# Side-chain replacements in a minibinder against a Chromatiaceae peptidase-domain protein

The starting design was an 87-residue minibinder modelled against a Peptidase S24/S26A/S26B/S26C domain-containing protein from Chromatiaceae, or possibly a single domain of it. All structures and binding effects here were computed, and however plausible, none was measured.

Target: MKLHHQQAVLGPDGCLAAALDDGEQVVLRVTGDCMTPDLQDRAKVRVARSRLFVPGDVVAFYSVHQHRLMMHRFLGYVRSHGQWKLMTMADRGVRPDPLVAWPGVLGRVVAQSDRAYQVAPGKRLLAVGRYIVFCSRLLARHR

Starting binder: MSKKEKFIKAIKEFVEESKKKEEPFYKKNIEIDGFKLELRLAKNDGEHHFYVIIKNPKTNKRKAAIEVDANDEELEEVFEKAEKILQ

Backbone model:
Amino acid sequence: MKLHHQQAVLGPDGCLAAALDDGEQVVLRVTGDCMTPDLQDRAKVRVARSRLFVPGDVVAFYSVHQHRLMMHRFLGYVRSHGQWKLMTMADRGVRPDPLVAWPGVLGRVVAQSDRAYQVAPGKRLLAVGRYIVFCSRLLARHR
Amino acid sequence: MSKKEKFIKAIKEFVEESKKKEEPFYKKNIEIDGFKLELRLAKNDGEHHFYVIIKNPKTNKRKAAIEVDANDEELEEVFEKAEKILQ
Repeated sequence: MKLHHQQAVLGPDGCLAAALDDGEQVVLRVTGDCMTPDLQDRAKVRVARSRLFVPGDVVAFYSVHQHRLMMHRFLGYVRSHGQWKLMTMADRGVRPDPLVAWPGVLGRVVAQSDRAYQVAPGKRLLAVGRYIVFCSRLLARHR
Repeated sequence: MSKKEKFIKAIKEFVEESKKKEEPFYKKNIEIDGFKLELRLAKNDGEHHFYVIIKNPKTNKRKAAIEVDANDEELEEVFEKAEKILQ
């Protein structure tokens, strides 16, 4: 508990979250091809603070599981251990990420390479569909 | 040496210094020619990630945070952004 908070404060997501709270811009570089074609490898993206996501948005977050900053597609909210968490998934992935707790959330990708980033309706529909499938799988495994 | 050249050199020196560190997270606050910067390294997944945080020198508020590869073109853009924040 305290260790994860210290990592957030000392790591890039801690200082990046503070910059977003001051109303300023955070610019990150995409790593890898996991979000292609929407987000290209090494492209610069701007992230804005957001407290509400809709399916299809791209969330920038710090993964305590992977120990790195990630930018993946938001599928929907899941209640886990008395808290609402975010289900996210790489566009080219086959399963969702470990659920994202709010302290790790930086914000929503709003621009790529100086152009506003707009989520195609098809990407939003796919995100909804994936959310339903994977939530159904979670419920089927619940005891 | 120009303000721009000093700015870029300081960031490149941090990048080289931080590569020698054992810690997975490393930061250094610097002040140079009126700029107040927080420079950071994160070692994740076998990769080094470098961030330049530009602060308002009067309020100490973080105004921008930019991930860089530390090439000259990119750092010139960061310098220009830092100048806008300073004025």

The binder's fourth strand lay alongside a target strand, with Ala65 and Glu67 making backbone hydrogen bonds to the target's Gln25 and Val27. The face of the binder's sheet, including Phe25, Arg40, Tyr51 and Ile53, covered the target from Gln7 to the helical residues Cys15 and Leu16. Binder Arg62 reached that same helix from a loop, while Asp69, Glu74 and Glu77 formed salt bridges to a basic target patch of Arg29, Arg42 and Lys44.

Each round was compared with the template, meaning the best design up to that point.

## Round 1: E67D

E67D is worth a look, because it impaired predicted binding. The shorter acid kept the strand pairing with target Val27 but traded a hydrogen bond to the backbone of Arg29 for a salt bridge. Binder Arg40 also lost its bond to target Leu10. Glutamate's reach may have mattered more than the new charge pair, and it stayed.

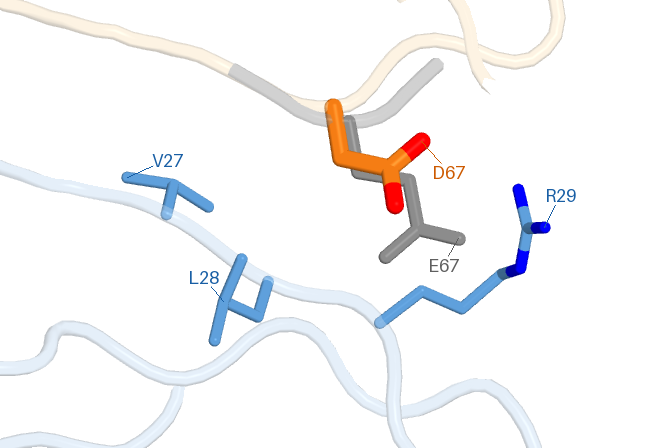
E67D beside target Val27, Leu28 and Arg29, with the old side chain gray, the new one orange and target residues blue. Each close-up shows one of several predicted models, with close polar atoms joined by dashes; a bond that most other predictions lack is treated as absent in the text.

## Round 2: I11V+A42Y+R62H

The computed binding call for I11V+A42Y+R62H was a loss. Ile11 in the first helix and Ala42 in the second strand had made no lasting target contact, whereas Arg62 had touched target Cys15, Ala19 and Asp22. The variant could not be placed reliably, so no single replacement could be blamed. The template stood.

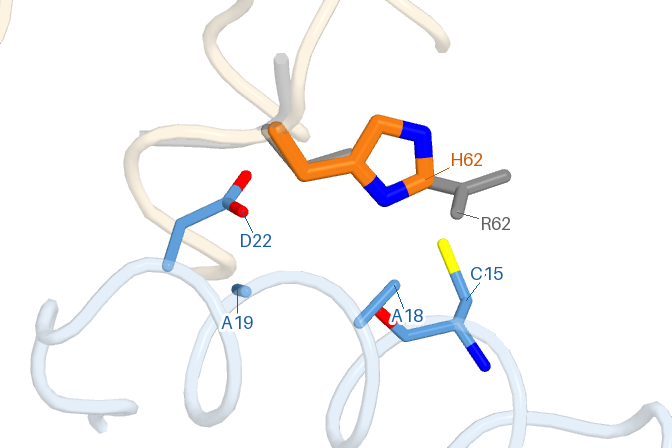
R62H with target Cys15, Ala18, Ala19 and Asp22.

## Round 3: I66L

With I66L, the binder appeared to bind about as tightly in the model. Either isomer rested against target Val27 from the fourth strand, suggesting that branching mattered little there. Elsewhere, binder Lys63 gained a salt bridge to target Asp22 while Arg40, Asn44 and Arg62 shed contacts. Ile66 was retained.

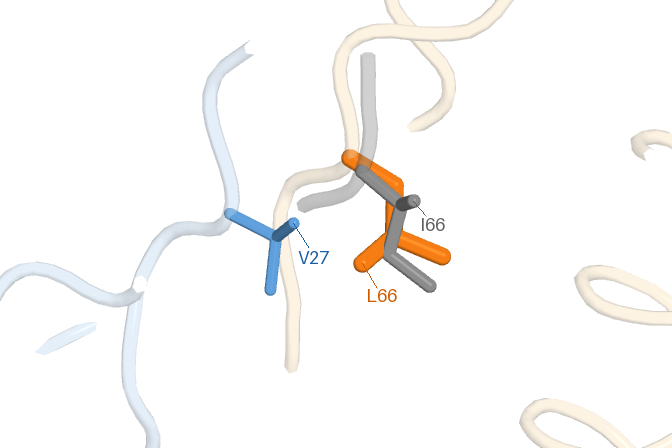
I66L next to target Val27.

## Round 4: S18A+R40F+A42Y

Predicted binding after S18A+R40F+A42Y improved greatly. On the second strand, Arg40 had touched target Leu10 and Cys15 and hydrogen-bonded to the Leu10 backbone. Phe40 instead covered Pro12, Cys15 and Leu16, a nonpolar surface well suited to an aromatic ring. Tyr42 reached where alanine had not, leaning on target Pro12 and hydrogen-bonding to the backbone of target His67.

Helical position 18 stayed off the interface as either residue. The two rings were the likeliest contributors, although this round could not divide the credit. All three replacements entered the template.

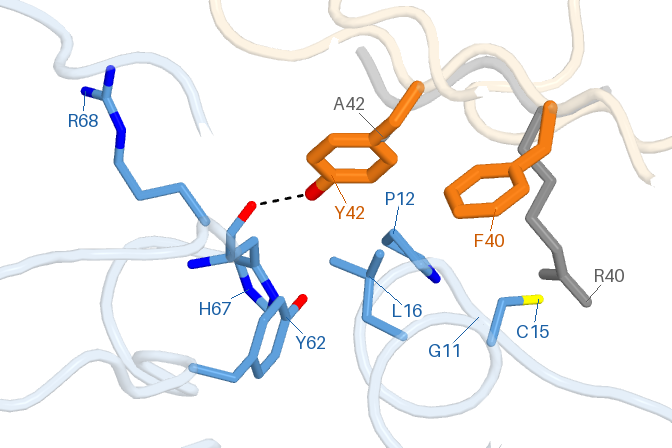
R40F and A42Y among target Gly11, Pro12, Cys15, Leu16, Tyr62, His67 and Arg68.

## Round 5: E74A

Predicted affinity for the E74A variant went down. Glu74, in the binder's second helix, had formed a salt bridge with target Lys44, and alanine offered neither charge nor contact. Binder Glu67 also came away from target Leu28. The ion pair seemed useful, and the replacement was dropped.

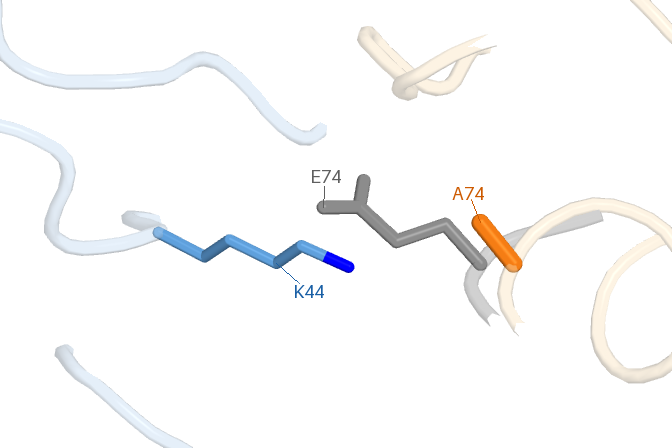
E74A opposite target Lys44.

## Round 6: Y42A+R62K+E67I

Y42A+R62K+E67I deserves a look, because it severely impaired modelled binding. It removed the tyrosine bonded to target His67, altered the loop residue at Asp22 and took away the glutamate bonded to the Arg29 backbone. No dependable binding arrangement emerged, leaving the individual costs unknown. None was kept.

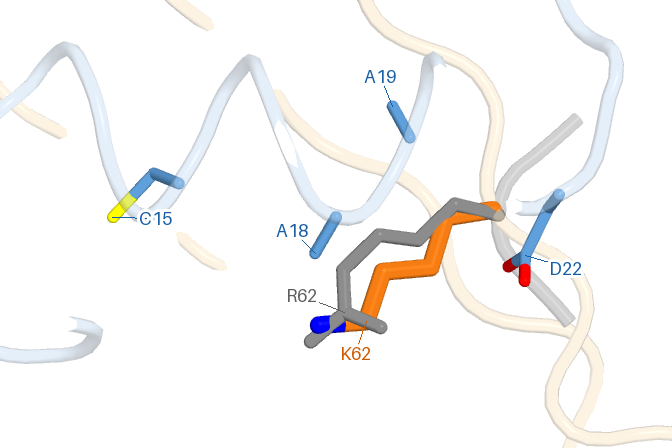
R62K near target Cys15, Ala18, Ala19 and Asp22.

## Round 7: Y51E+K61L+K63Y

The predicted call for Y51E+K61L+K63Y was a large loss. In the template, third-strand Tyr51 lay against target Leu16, Lys61 grazed Asp22 and Lys63 paired with Glu24. Putting an acid beside a leucine and removing a salt bridge could both have hurt, but the variant's placement was too uncertain to tell. The template was unchanged.

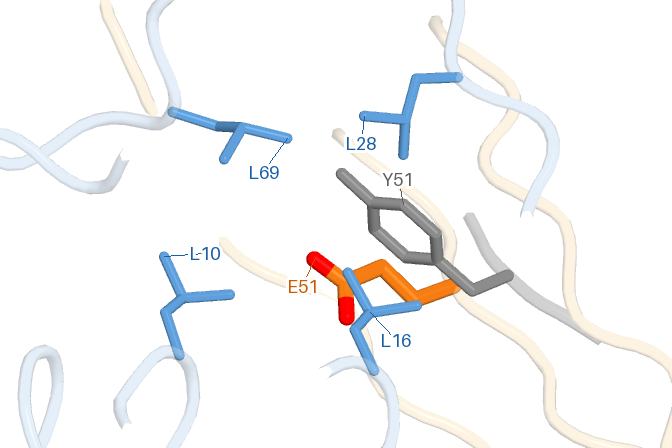
Y51E with target Leu10, Leu16, Leu28 and Leu69.

## Round 8: F40H

With F40H, the binder was predicted to bind far less tightly. Histidine kept the contact with target Cys15 but lost Pro12 and Leu16, and binder Phe25 slipped off target Leu10. A smaller, more polar ring was apparently a poor match for this greasy patch. Phe40 remained.

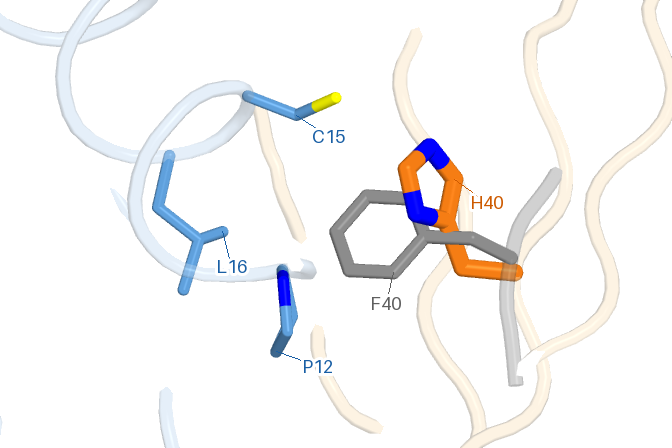
F40H facing target Pro12, Cys15 and Leu16.

## Round 9: E74D

Computed binding after E74D probably deteriorated. Aspartate preserved the charge but only brushed target Lys44, where glutamate had made a salt bridge. Together with the alanine result, this suggested a need for both charge and length, so Glu74 stayed.

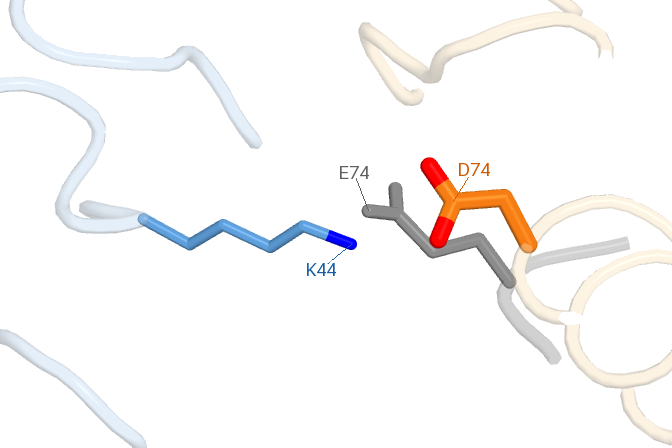
E74D across from target Lys44.

## Round 10: F25P

Predicted affinity for the F25P variant fell sharply. Phe25, on the first strand, had spread across target Leu10, Gly11, Pro12 and Cys15, and proline held none of them. Proline also lacks the backbone NH used in sheet pairing, so it may have disturbed the strand too. It was discarded.

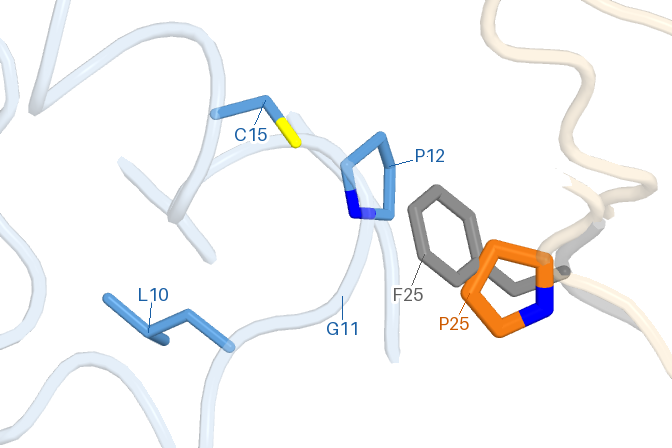
F25P alongside target Leu10, Gly11, Pro12 and Cys15.

## Round 11: Y42F

Y42F merits a look, because it weakened predicted binding. Without the hydroxyl, the hydrogen bond to target His67 vanished and the ring moved from Pro12 to His5 and Val9. Binder Phe25 likewise exchanged target Leu10, Gly11 and Pro12 for Ala8. The hydroxyl may have helped hold this region in register, and Tyr42 was retained.

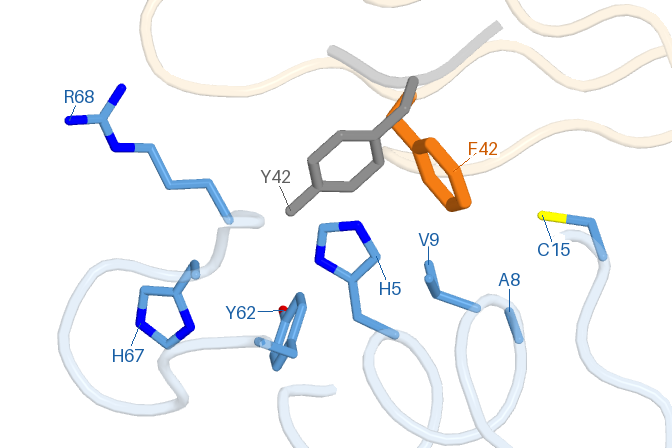
Y42F with target His5, Ala8, Val9, Cys15, Tyr62, His67 and Arg68.

## Round 12: R62M

The modelled binding call for R62M was a heavy loss. Methionine still lay against target Ala18 and Ala19, but the backbone hydrogen bond to Asp22 disappeared. Binder Phe25 and Phe40 also lost contact with target Leu10 and Pro12, respectively. Nonpolar packing alone seemed insufficient beside this acidic residue, and the template stood.

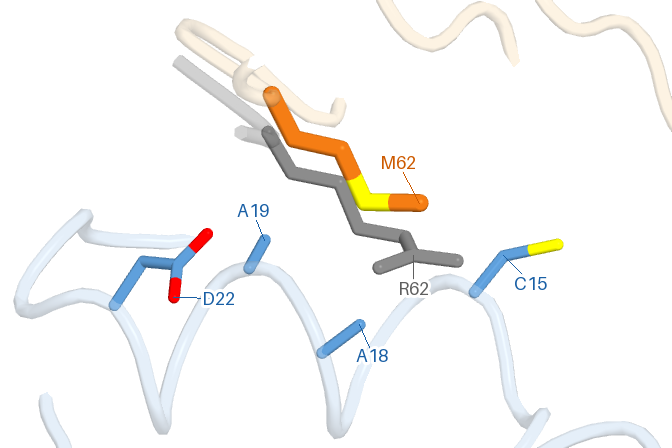
R62M beside target Cys15, Ala18, Ala19 and Asp22.

## Round 13: A65Q

With A65Q, the binder appeared much weaker in the prediction. Ala65 had nestled against target Val26 while its backbone paired with Val27. The variant had no trustworthy placement, but a plausible explanation was that a long, polar side chain could not fit this tight, nonpolar spot. Alanine stayed.

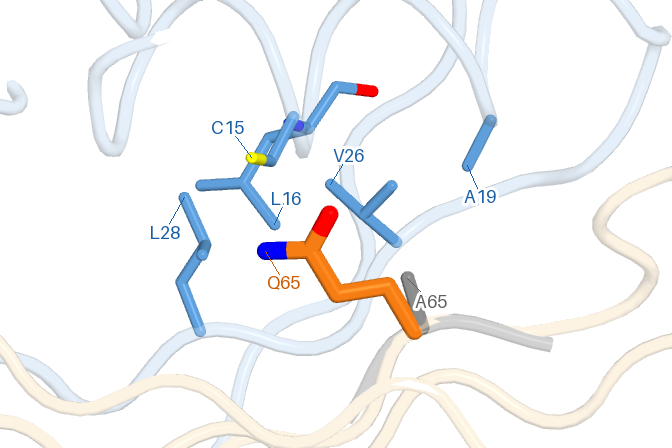
A65Q laid onto the earlier design's pose, with target Cys15, Leu16, Ala19, Val26 and Leu28.

## Round 14: F25L+Y42R+A64I

Predicted binding after F25L+Y42R+A64I remained comparable. Leu25 touched target Pro12 and Asp13 in place of phenylalanine's broader footprint. Binder Arg42 gave up tyrosine's contacts with target Pro12 and His67 but formed a salt bridge to Asp13. Ile64, where alanine had skimmed target Glu24, made no lasting contact.

The new ion pair may have offset the lost packing, though the replacements were not separated. None was carried forward.

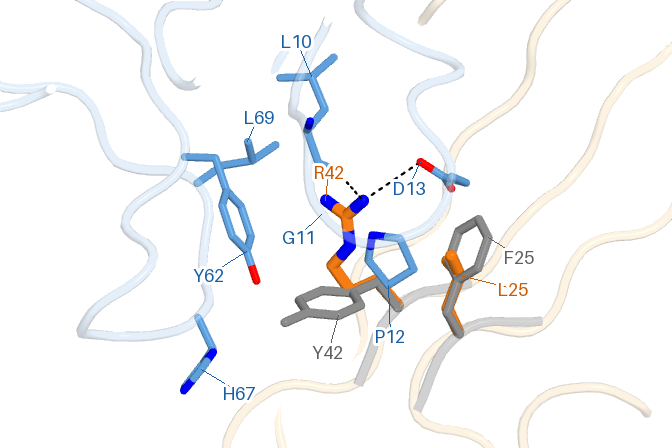
F25L and Y42R among target Leu10, Gly11, Pro12, Asp13, Tyr62, His67 and Leu69.

## Round 15: H49L+E67S+V68S

Predicted affinity for the H49L+E67S+V68S variant dropped steeply. Ser67 lost everything glutamate had done, including the backbone pairing with target Val27. Third-strand Leu49 met target Leu28, where histidine had grazed Thr31, and loop residue Ser68 met Val27, where valine had been near Arg29 and Lys44. This looked like a shifted binder with disrupted strand pairing, attributable only to the set. The template was kept.

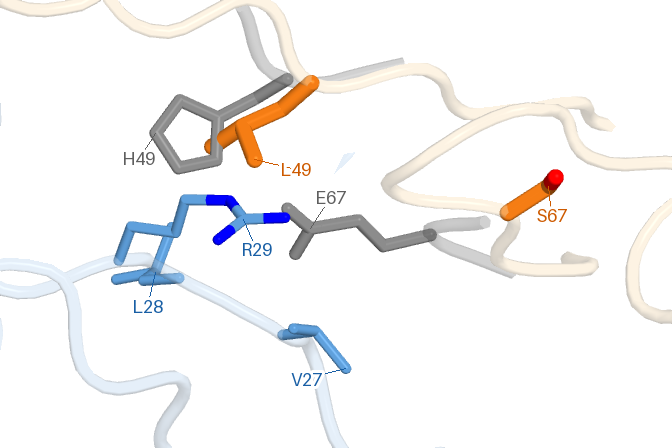
E67S and H49L with target Val27, Leu28 and Arg29, the old binder laid onto the new pose.

## Round 16: A65G

A65G is worth a look, because it left predicted binding about where it was. Glycine gave up the contact with target Val26 but preserved the backbone bond to Val27. Set against the glutamine result, this suggested that being small mattered more than the methyl group itself. Ala65 remained.

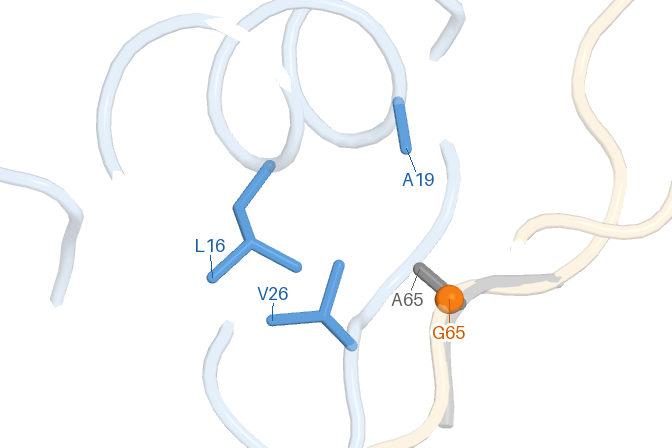
A65G near target Leu16, Ala19 and Val26.

## Round 17: F40V

The computed call for F40V was a loss. Valine was nonpolar but apparently too short, making no lasting contact with target Pro12, Cys15 or Leu16. Binder Tyr51 picked up Pro12, seemingly without making up the difference. Phenylalanine was retained.

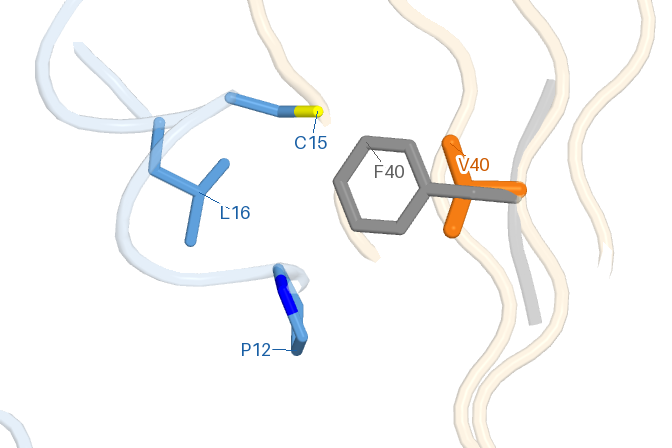
F40V opposite target Pro12, Cys15 and Leu16.

## Round 18: R62H

With R62H, the binder was predicted to bind far more tightly. Histidine preserved arginine's contacts with target Ala18 and Ala19 and its backbone bond to Asp22, then added packing and a side-chain hydrogen bond to Asp22. A compact polar ring seemed to combine the packing methionine had offered with a well-placed partner for the acid.

The same replacement had been part of the losing set in round 2, on a different template, so a combination's result need not apply to each member. His62 joined the template.

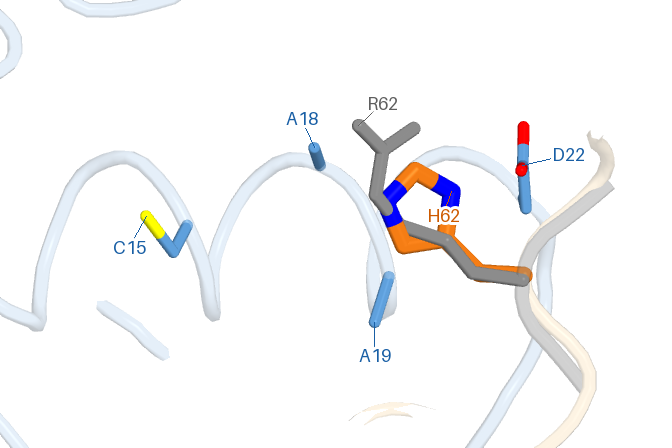
R62H against target Cys15, Ala18, Ala19 and Asp22.

## Round 19: F40I

Modelled binding after F40I remained comparable. Isoleucine touched only target Cys15, letting go of Pro12 and Leu16, while binder Tyr51 gained a contact with target Leu69. Histidine had also kept only Cys15 and fared much worse, so the contacts did not explain the difference. Nonpolar bulk may have sufficed, though the template had also changed since that test. Phe40 stayed.

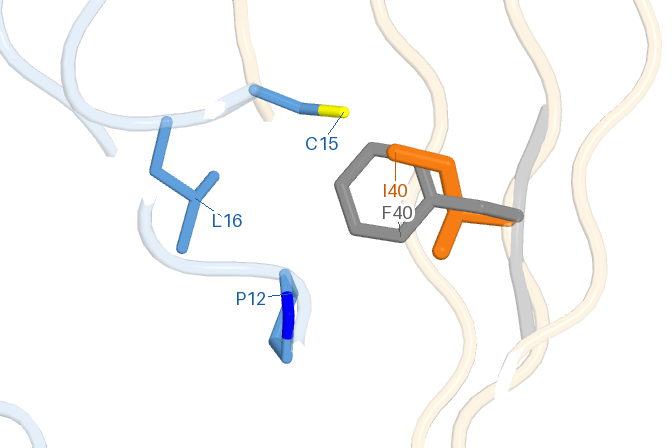
F40I facing target Pro12, Cys15 and Leu16.

## The resulting design

The best design overall came from round 18 and carried S18A+R40F+A42Y+R62H. Its interface was modelled with confidence, and its predicted binding was far better than the starting design's.

Final binder: MSKKEKFIKAIKEFVEEAKKKEEPFYKKNIEIDGFKLELFLYKNDGEHHFYVIIKNPKTNKHKAAIEVDANDEELEEVFEKAEKILQ

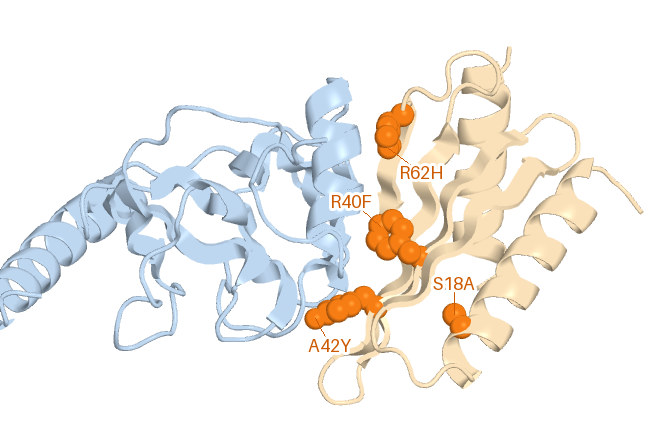
The whole final complex, with the target pale blue, the binder pale orange and side chains differing from the start as orange spheres.

## What the target wants

The predictions favored nonpolar cover for target Pro12, Cys15 and Leu16, supplied by binder Phe25, Phe40, Tyr51 and Ile53. Position 40 did best with phenylalanine or isoleucine. At binder position 42, tyrosine beat phenylalanine, probably through its bond to the target's His67 backbone, while position 62 favored histidine against target Asp22.

They also favored intact strand pairing with target Val27, using alanine or glycine at binder position 65, isoleucine or leucine at 66 and glutamate at 67. Around that core, binder Lys63 paired with target Glu24, Asp69 with target Arg29 and Arg42, and Glu74 with target Lys44.

The choices to avoid, by these predictions, were proline at binder position 25, histidine or valine at 40, methionine at 62, glutamine at 65, aspartate at 67, and alanine or probably aspartate at 74.